# Nanobody binder to dephospho-CoA kinase: interface notes

The target is dephospho-CoA kinase from Bacillota, the enzyme that completes coenzyme A synthesis. The binder is a nanobody (VHH). Residues in both are numbered sequentially along the chain shown.

Target sequence: MYVIGLTGCIASGKSTVSKMLKQKGIPVIDADQIAREIVEPGEPAYQDIVNEFGPRVVDADGQLNRKYLGDIIFSDPEMREKLNSFTHPRVQKKFEHHMQQLSPDDRIVIWDVPLLFETNMYKEVDEVWVVWVDERLQVERLMQRDGLTQPQAKLRAASQMPMVEKMKRADRLIDNRGSIEETEAIVAKYYKQVQSILKPTDNKI

Starting nanobody: DVQLQASGGGSVQAGGSLRLSCVASQNIYTFNSLGWYRQVPGSQRERVALIRSVLIEYAGSVEGRFTISRDNAKNSIYLQMNNLKPEDSAVYYCRAKLFSEYWGQGTQVTVSS

## The site

No laboratory measurement supports what follows; structures and binding outcomes alike were computed.

The nanobody sat on a mixed surface of the target. Helical residues Gln92, Lys93, Phe95, Glu96, Met99, Gln100, Met121 and Glu124 formed much of it, with Trp111 from a strand. Greasy side chains lay beside acidic ones. Binder residues Leu98 and Phe99 in CDR3 covered the greasy part, while Lys97 formed a salt bridge with target Glu124. CDR1 lay along Gln100, Leu102, Ser103 and Pro104 and reached the chain start at Met1. Framework residues Arg70, Asp71 and Asn72 met a loop at Asn203, Lys204 and Ile205.

Each trial below was compared with the template, meaning the best design so far.

## CDR3 on the helix, CDR1 by Glu124

Trial 1 made three swaps: Ser53Asn in CDR2, with Leu98Tyr and Ser100Tyr in CDR3. Together they were predicted to impair binding greatly, so the template stayed. Leu98 had packed on target Glu96, Met99 and Trp111; Tyr98 kept the first two but exchanged Trp111 for Gln100. Asn53 packed on Tyr2 where Ser53 had hydrogen-bonded to Asp126, and Tyr100 kept only the backbone bond to Glu96. The polar hydroxyl of Tyr98 may have suited this greasy spot poorly, but the trial could not separate the three swaps.

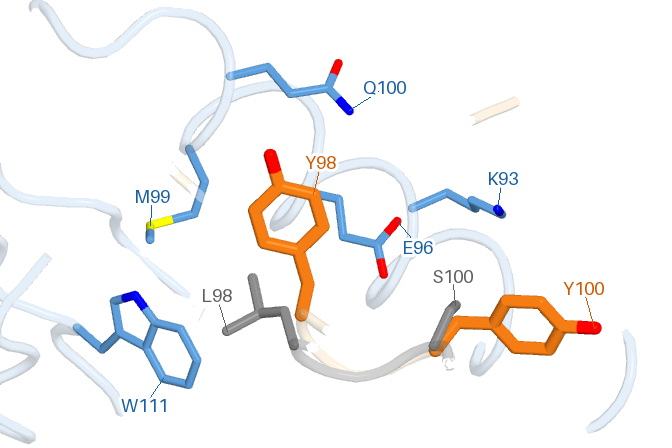
Close-up of Leu98Tyr and Ser100Tyr near target Lys93, Glu96, Met99, Gln100 and Trp111, with the old side chains gray, the new ones orange and the target's residues blue. Dashes in these pictures mark polar contacts in a single prediction; the text counts only contacts that most of the models share.

Trial 2 paired Ile51Ala in CDR2 with Leu98Arg in CDR3. The pair was predicted to be deleterious, and the template was kept. Arg98 gained a salt bridge with target Glu96 but gave up the packing on Trp111 that Leu98 had provided. A charged group probably paid a price for sitting among greasy side chains, even with an acid nearby. Residue 51 had no steady target contact before or after, so its share was unclear.

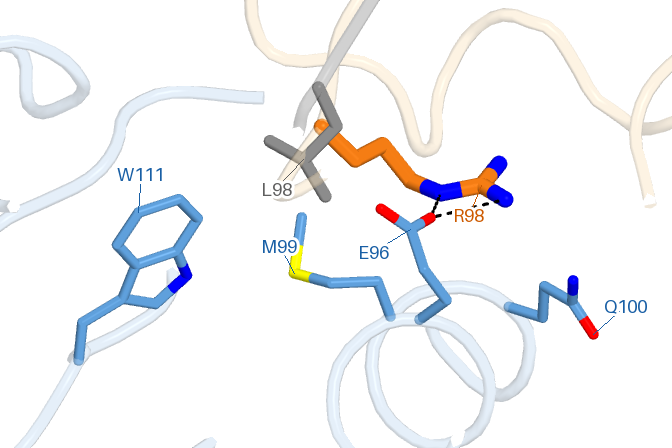
Close-up of Leu98Arg near target Glu96, Met99, Gln100 and Trp111.

Trial 3 made one swap, Asn32Asp in CDR1. Predicted affinity decreased, and Asn32 stayed in the template. Asn32 had hydrogen-bonded to target Glu124, through both its side chain and its backbone. Asp32 made neither bond and placed a negative charge close to Glu124 and Asp126, so like-charge repulsion is the likely reason.

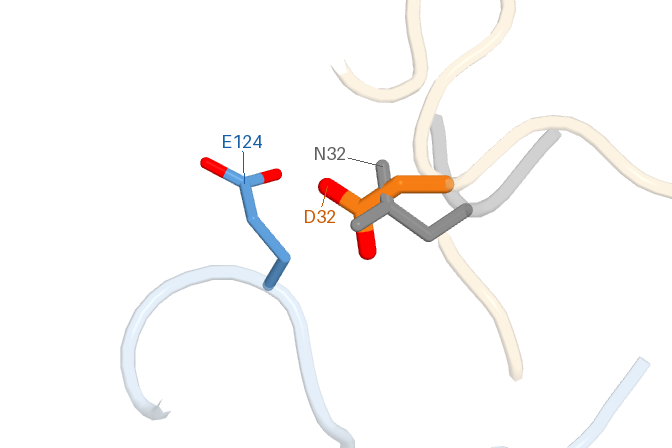
Close-up of Asn32Asp beside target Glu124.

## The CDR1 and CDR2 surface

Trial 4 combined Tyr29Phe in CDR1 with Val54Ile and Ile56Leu in CDR2. The set was predicted to improve binding, and all three swaps entered the template. Tyr29 had packed on target Met1, Leu102, Ser103 and Pro104 and hydrogen-bonded to the backbone of Leu102. Phe29 lost that bond but kept all the packing, perhaps because the aromatic ring mattered more here than the hydroxyl. Residues 54 and 56 had only slight contacts in either version, and the gain cannot be assigned to any one swap.

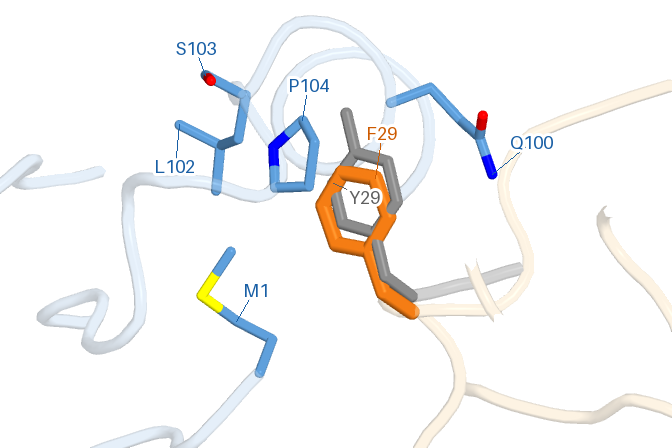
Close-up of Tyr29Phe near target Met1, Gln100, Leu102, Ser103 and Pro104.

Trial 5 joined Thr30Ile in CDR1 to Leu55Glu in CDR2. It brought a further predicted gain, and both swaps were carried forward. Thr30 had packed on target Met99 and Gln100 and hydrogen-bonded to Gln100; Ile30 kept the packing without the bond. A greasier side chain plausibly suited Met99. Nearby, Gln26 and Asn27 picked up hydrogen bonds to Gln100, while Ser100 lost its side-chain bond to Glu96. Residue 55 had no steady target contact either way, so its part stayed open.

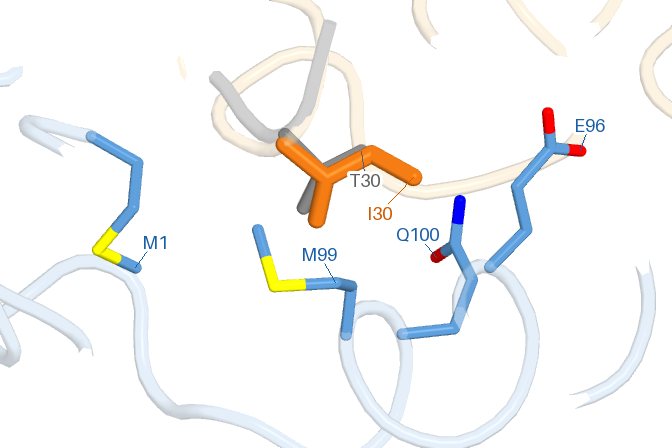
Close-up of Thr30Ile near target Met1, Glu96, Met99 and Gln100.

Trial 6 tested Ile28Val in CDR1 alone. Predicted affinity increased again, and Val28 joined the template. Neither side chain had a steady target contact, so the swap offered no direct explanation. The model did change elsewhere: Leu56 now packed on target Ile205 and Arg70 formed a salt bridge with Asp202, while Asn72 lost a hydrogen bond to Asn203. Whether the slightly smaller side chain caused those shifts is uncertain.

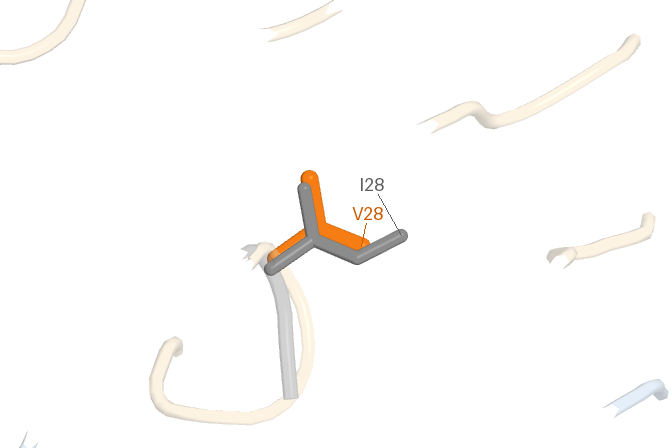
Close-up of Ile28Val, with no target residue close enough to be drawn.

Trial 7 brought in Ile30Arg in CDR1, Ile51Trp in CDR2 and Ser100Arg in CDR3. A large loss in affinity was predicted, and the template was unchanged. Arg30 kept the packing on target Met99 and Gln100 and added a salt bridge with Glu96, and Trp51 packed on Asp202. Against those additions, Ser100 had held Glu96 with both backbone and side-chain hydrogen bonds, and Arg100 only grazed it. Losing both bonds may have contributed, though the three swaps were never separated.

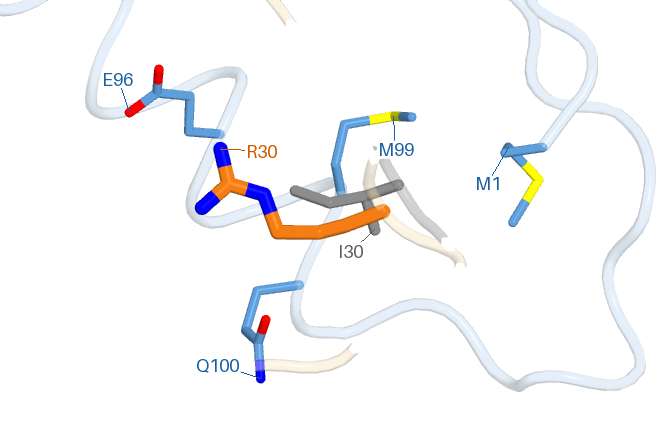
Close-up of Ile30Arg near target Met1, Glu96, Met99 and Gln100.

## CDR3 packing and its neighbors

Trial 8 changed two CDR3 residues, Leu98Lys and Ser100Met. The pair was predicted to be strongly deleterious, and neither swap was kept. In the template, Leu98 packed on target Glu96, Met99 and Trp111, and Ser100 hydrogen-bonded to Glu96. The variant's placement could not be modelled reliably, so its new contacts cannot be read. A positive charge in place of greasy Leu98 is a plausible problem, but the effect belongs to the pair.

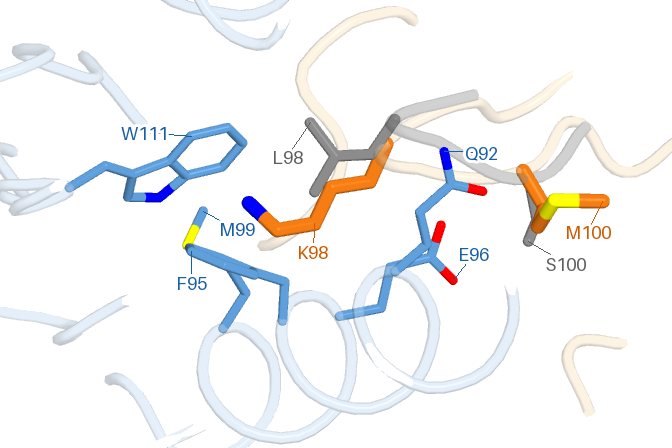
Close-up of Leu98Lys and Ser100Met, laid onto the earlier design's pose, near target Gln92, Phe95, Glu96, Met99 and Trp111.

Trial 9 put Ile51Val in CDR2 together with Phe99Tyr in CDR3. Predicted affinity fell sharply, leaving the template as it was. Phe99 had packed on target Gln92, Phe95, Glu96, Trp111, Met121 and Glu124. Tyr99 kept its backbone hydrogen bond to Glu96 but lost the packing on Phe95 and Met121, perhaps because its hydroxyl was unwelcome between greasy side chains. Arg70 also lost its contacts with Asp202, and Val51 came in the same trial, so the cause was not isolated.

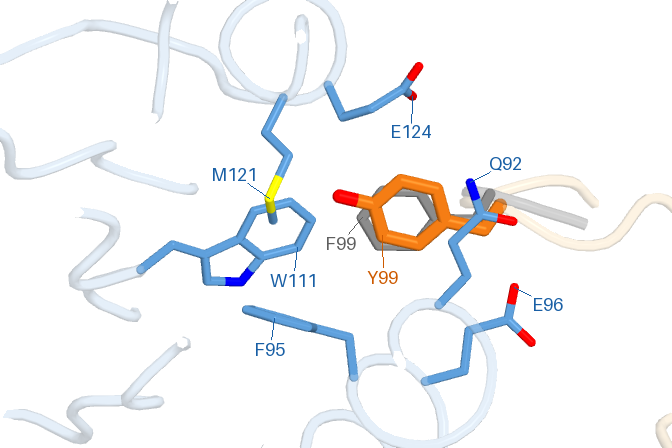
Close-up of Phe99Tyr near target Gln92, Phe95, Glu96, Trp111, Met121 and Glu124.

Trial 10 took Ser100Tyr in CDR3 by itself. It was predicted to be neutral, and the template kept Ser100. Tyr100 lost the side-chain hydrogen bond to target Glu96 but kept the backbone one, packed on Gln92, Lys93 and Glu96, and bonded to the backbone of Pro89. Meanwhile, framework residues Arg70, Asp71 and Asn72 each lost a contact with the target. The new contacts and the lost ones may roughly have cancelled.

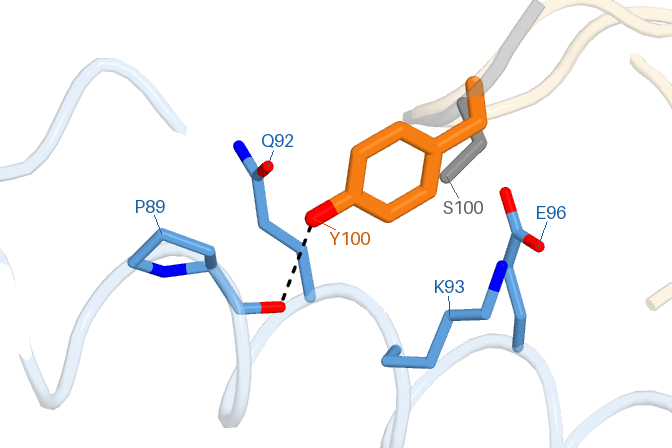
Close-up of Ser100Tyr near target Pro89, Gln92, Lys93 and Glu96.

Trial 11 coupled Asn27Arg in CDR1 with Leu98Tyr in CDR3. The result was a large predicted loss, and neither swap was adopted. Asn27 had held target Gln100 through several hydrogen bonds; Arg27 made none of them and bonded instead to the backbone of Leu102. Tyr98 still packed on Met99 and Trp111 but not on Glu96. The lost bonds to Gln100 and the added polarity at residue 98 could each have mattered.

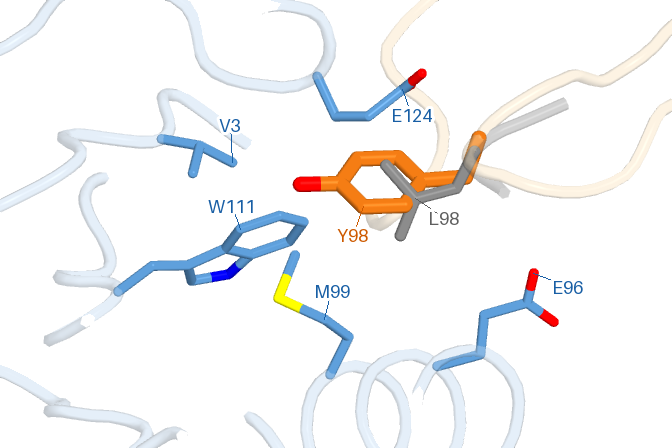
Close-up of Leu98Tyr near target Val3, Glu96, Met99, Trp111 and Glu124.

## CDR1 and CDR3 around Gln100 and Glu124

Trial 12 made the single CDR1 swap Phe31His. It was predicted to impair binding greatly, so Phe31 remained. Phe31 had only grazed target Gln100, and His31 had no steady contact. The larger changes were next door, where Gln26 stopped packing on Gln100 and Asn27 lost two of its hydrogen bonds to it. A more polar ring may have unsettled this part of CDR1, but the direct contacts do not explain so large an effect.

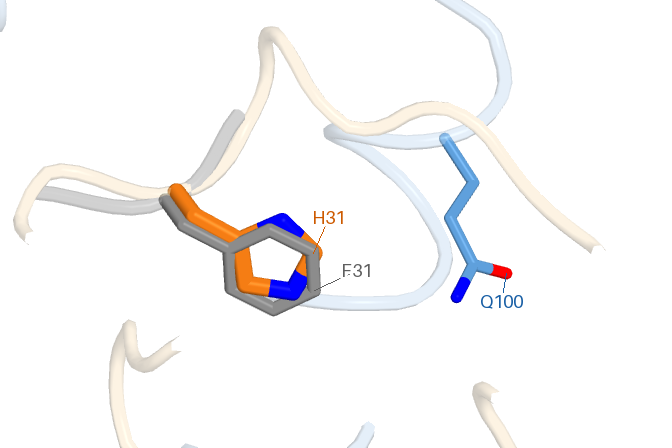
Close-up of Phe31His near target Gln100.

Trial 13 matched Ile54Arg in CDR2 with Leu98Ile in CDR3. The pair was predicted to be deleterious, and the template held. Ile98 packed on the same three target residues as Leu98, namely Glu96, Met99 and Trp111. Arg54 kept the packing on Tyr2 and added Leu198. Arg70 lost its salt bridge with Asp202, but the contacts at the swapped positions do not account for the loss.

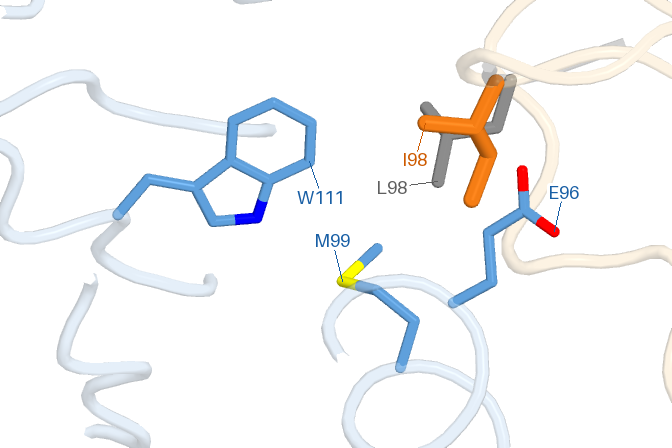
Close-up of Leu98Ile near target Glu96, Met99 and Trp111.

Trial 14 replaced three CDR3 residues: Leu98Arg, Phe99Ser and Tyr102Arg. Predicted affinity dropped by a large margin, and none was retained. The template's Leu98 and Phe99 covered the greasy patch around target Trp111, and Tyr102 hydrogen-bonded to Glu96. No dependable placement emerged for the variant. Removing two greasy side chains at once probably cost much of the packing, though the swaps' shares are unknown.

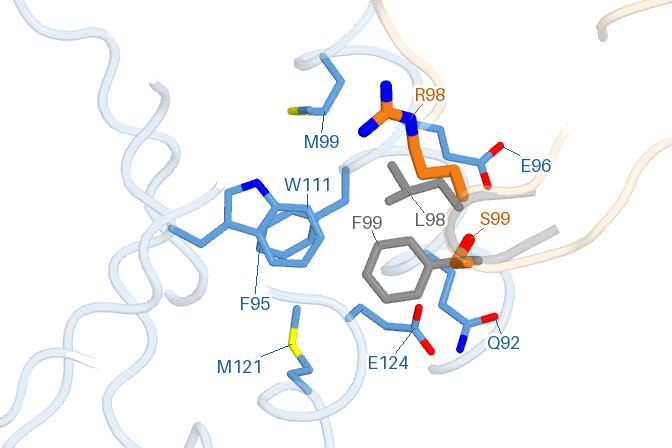
Close-up of Leu98Arg and Phe99Ser, laid onto the earlier design's pose, near target Gln92, Phe95, Glu96, Met99, Trp111, Met121 and Glu124.

Trial 15 tried Phe29Leu in CDR1 on its own. A large loss was predicted, and Phe29 stayed. Leu29 kept the backbone hydrogen bond to target Met1 but none of the packing on Met1, Leu102, Ser103 and Pro104. The smaller, non-aromatic side chain probably could not cover that surface.

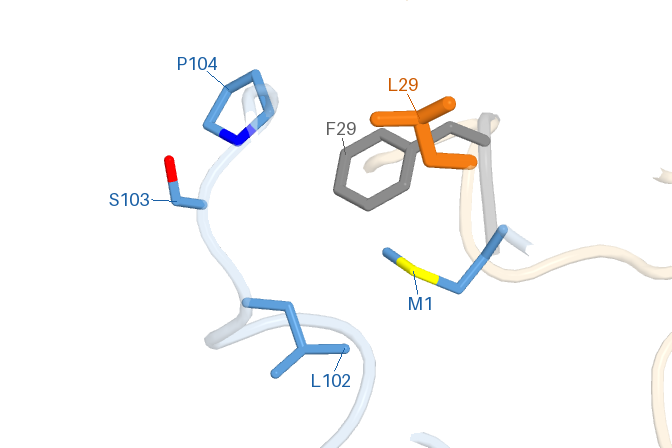
Close-up of Phe29Leu near target Met1, Leu102, Ser103 and Pro104.

Trial 16 returned to Asn32Asp, now in the improved template. It was predicted to be strongly deleterious, and Asn32 was kept. Asp32 again lost both hydrogen bonds to target Glu124 and set a like charge near it. Repulsion remains the simplest explanation, as in trial 3.

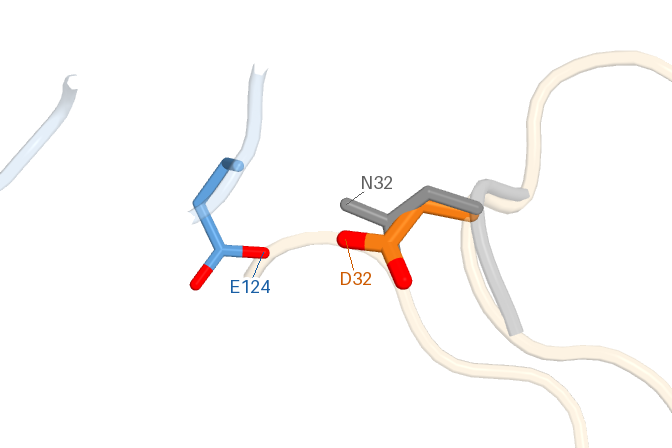
Close-up of Asn32Asp beside target Glu124.

## The resulting design

The best design was the template from trial 6, carrying Ile28Val, Tyr29Phe, Thr30Ile, Val54Ile, Leu55Glu and Ile56Leu. Its predicted affinity was far better than the starting design's.

Final nanobody: DVQLQASGGGSVQAGGSLRLSCVASQNVFIFNSLGWYRQVPGSQRERVALIRSIELEYAGSVEGRFTISRDNAKNSIYLQMNNLKPEDSAVYYCRAKLFSEYWGQGTQVTVSS

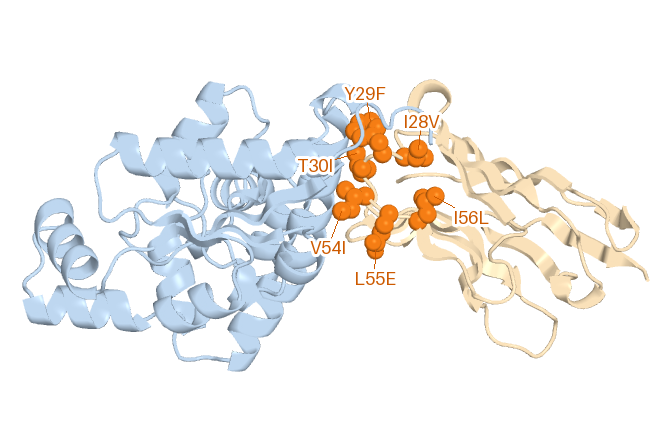
The whole final complex, with the target pale blue, the binder pale orange and the side chains that differ from the start shown as orange spheres.

## What this target wants from a binder

The predictions favor a greasy CDR3 center. Leucine at 98 and phenylalanine at 99 faced target Met99, Trp111, Phe95 and Met121, and every trial that replaced either one lost, although always alongside other swaps. Charge at 98 is best avoided, even with Glu96 in reach. Position 100 was more tolerant: serine held Glu96, and tyrosine alone was neutral.

In CDR1, position 29 needs a large aromatic side chain over Met1, Leu102 and Pro104; phenylalanine served, while leucine alone lost heavily. Position 32 needs a neutral hydrogen-bonding side chain such as asparagine, because aspartate near Glu124 lost both times. Phenylalanine at 31 is worth keeping for reasons the contacts leave unclear. Isoleucine at 30 and asparagine at 27 look suitable beside Gln100, with less certainty, since their swaps came in company. Valine at 28 helped on its own without touching the target.

At the edges, opposite charges matched well: binder Lys97 with Glu124, Arg70 with Asp202, and Asp71 with Lys204. These three were never swapped, so keeping them is prudent rather than tested. The CDR2 preferences, including isoleucine at 54 and leucine at 56, remain tentative because no trial isolated them.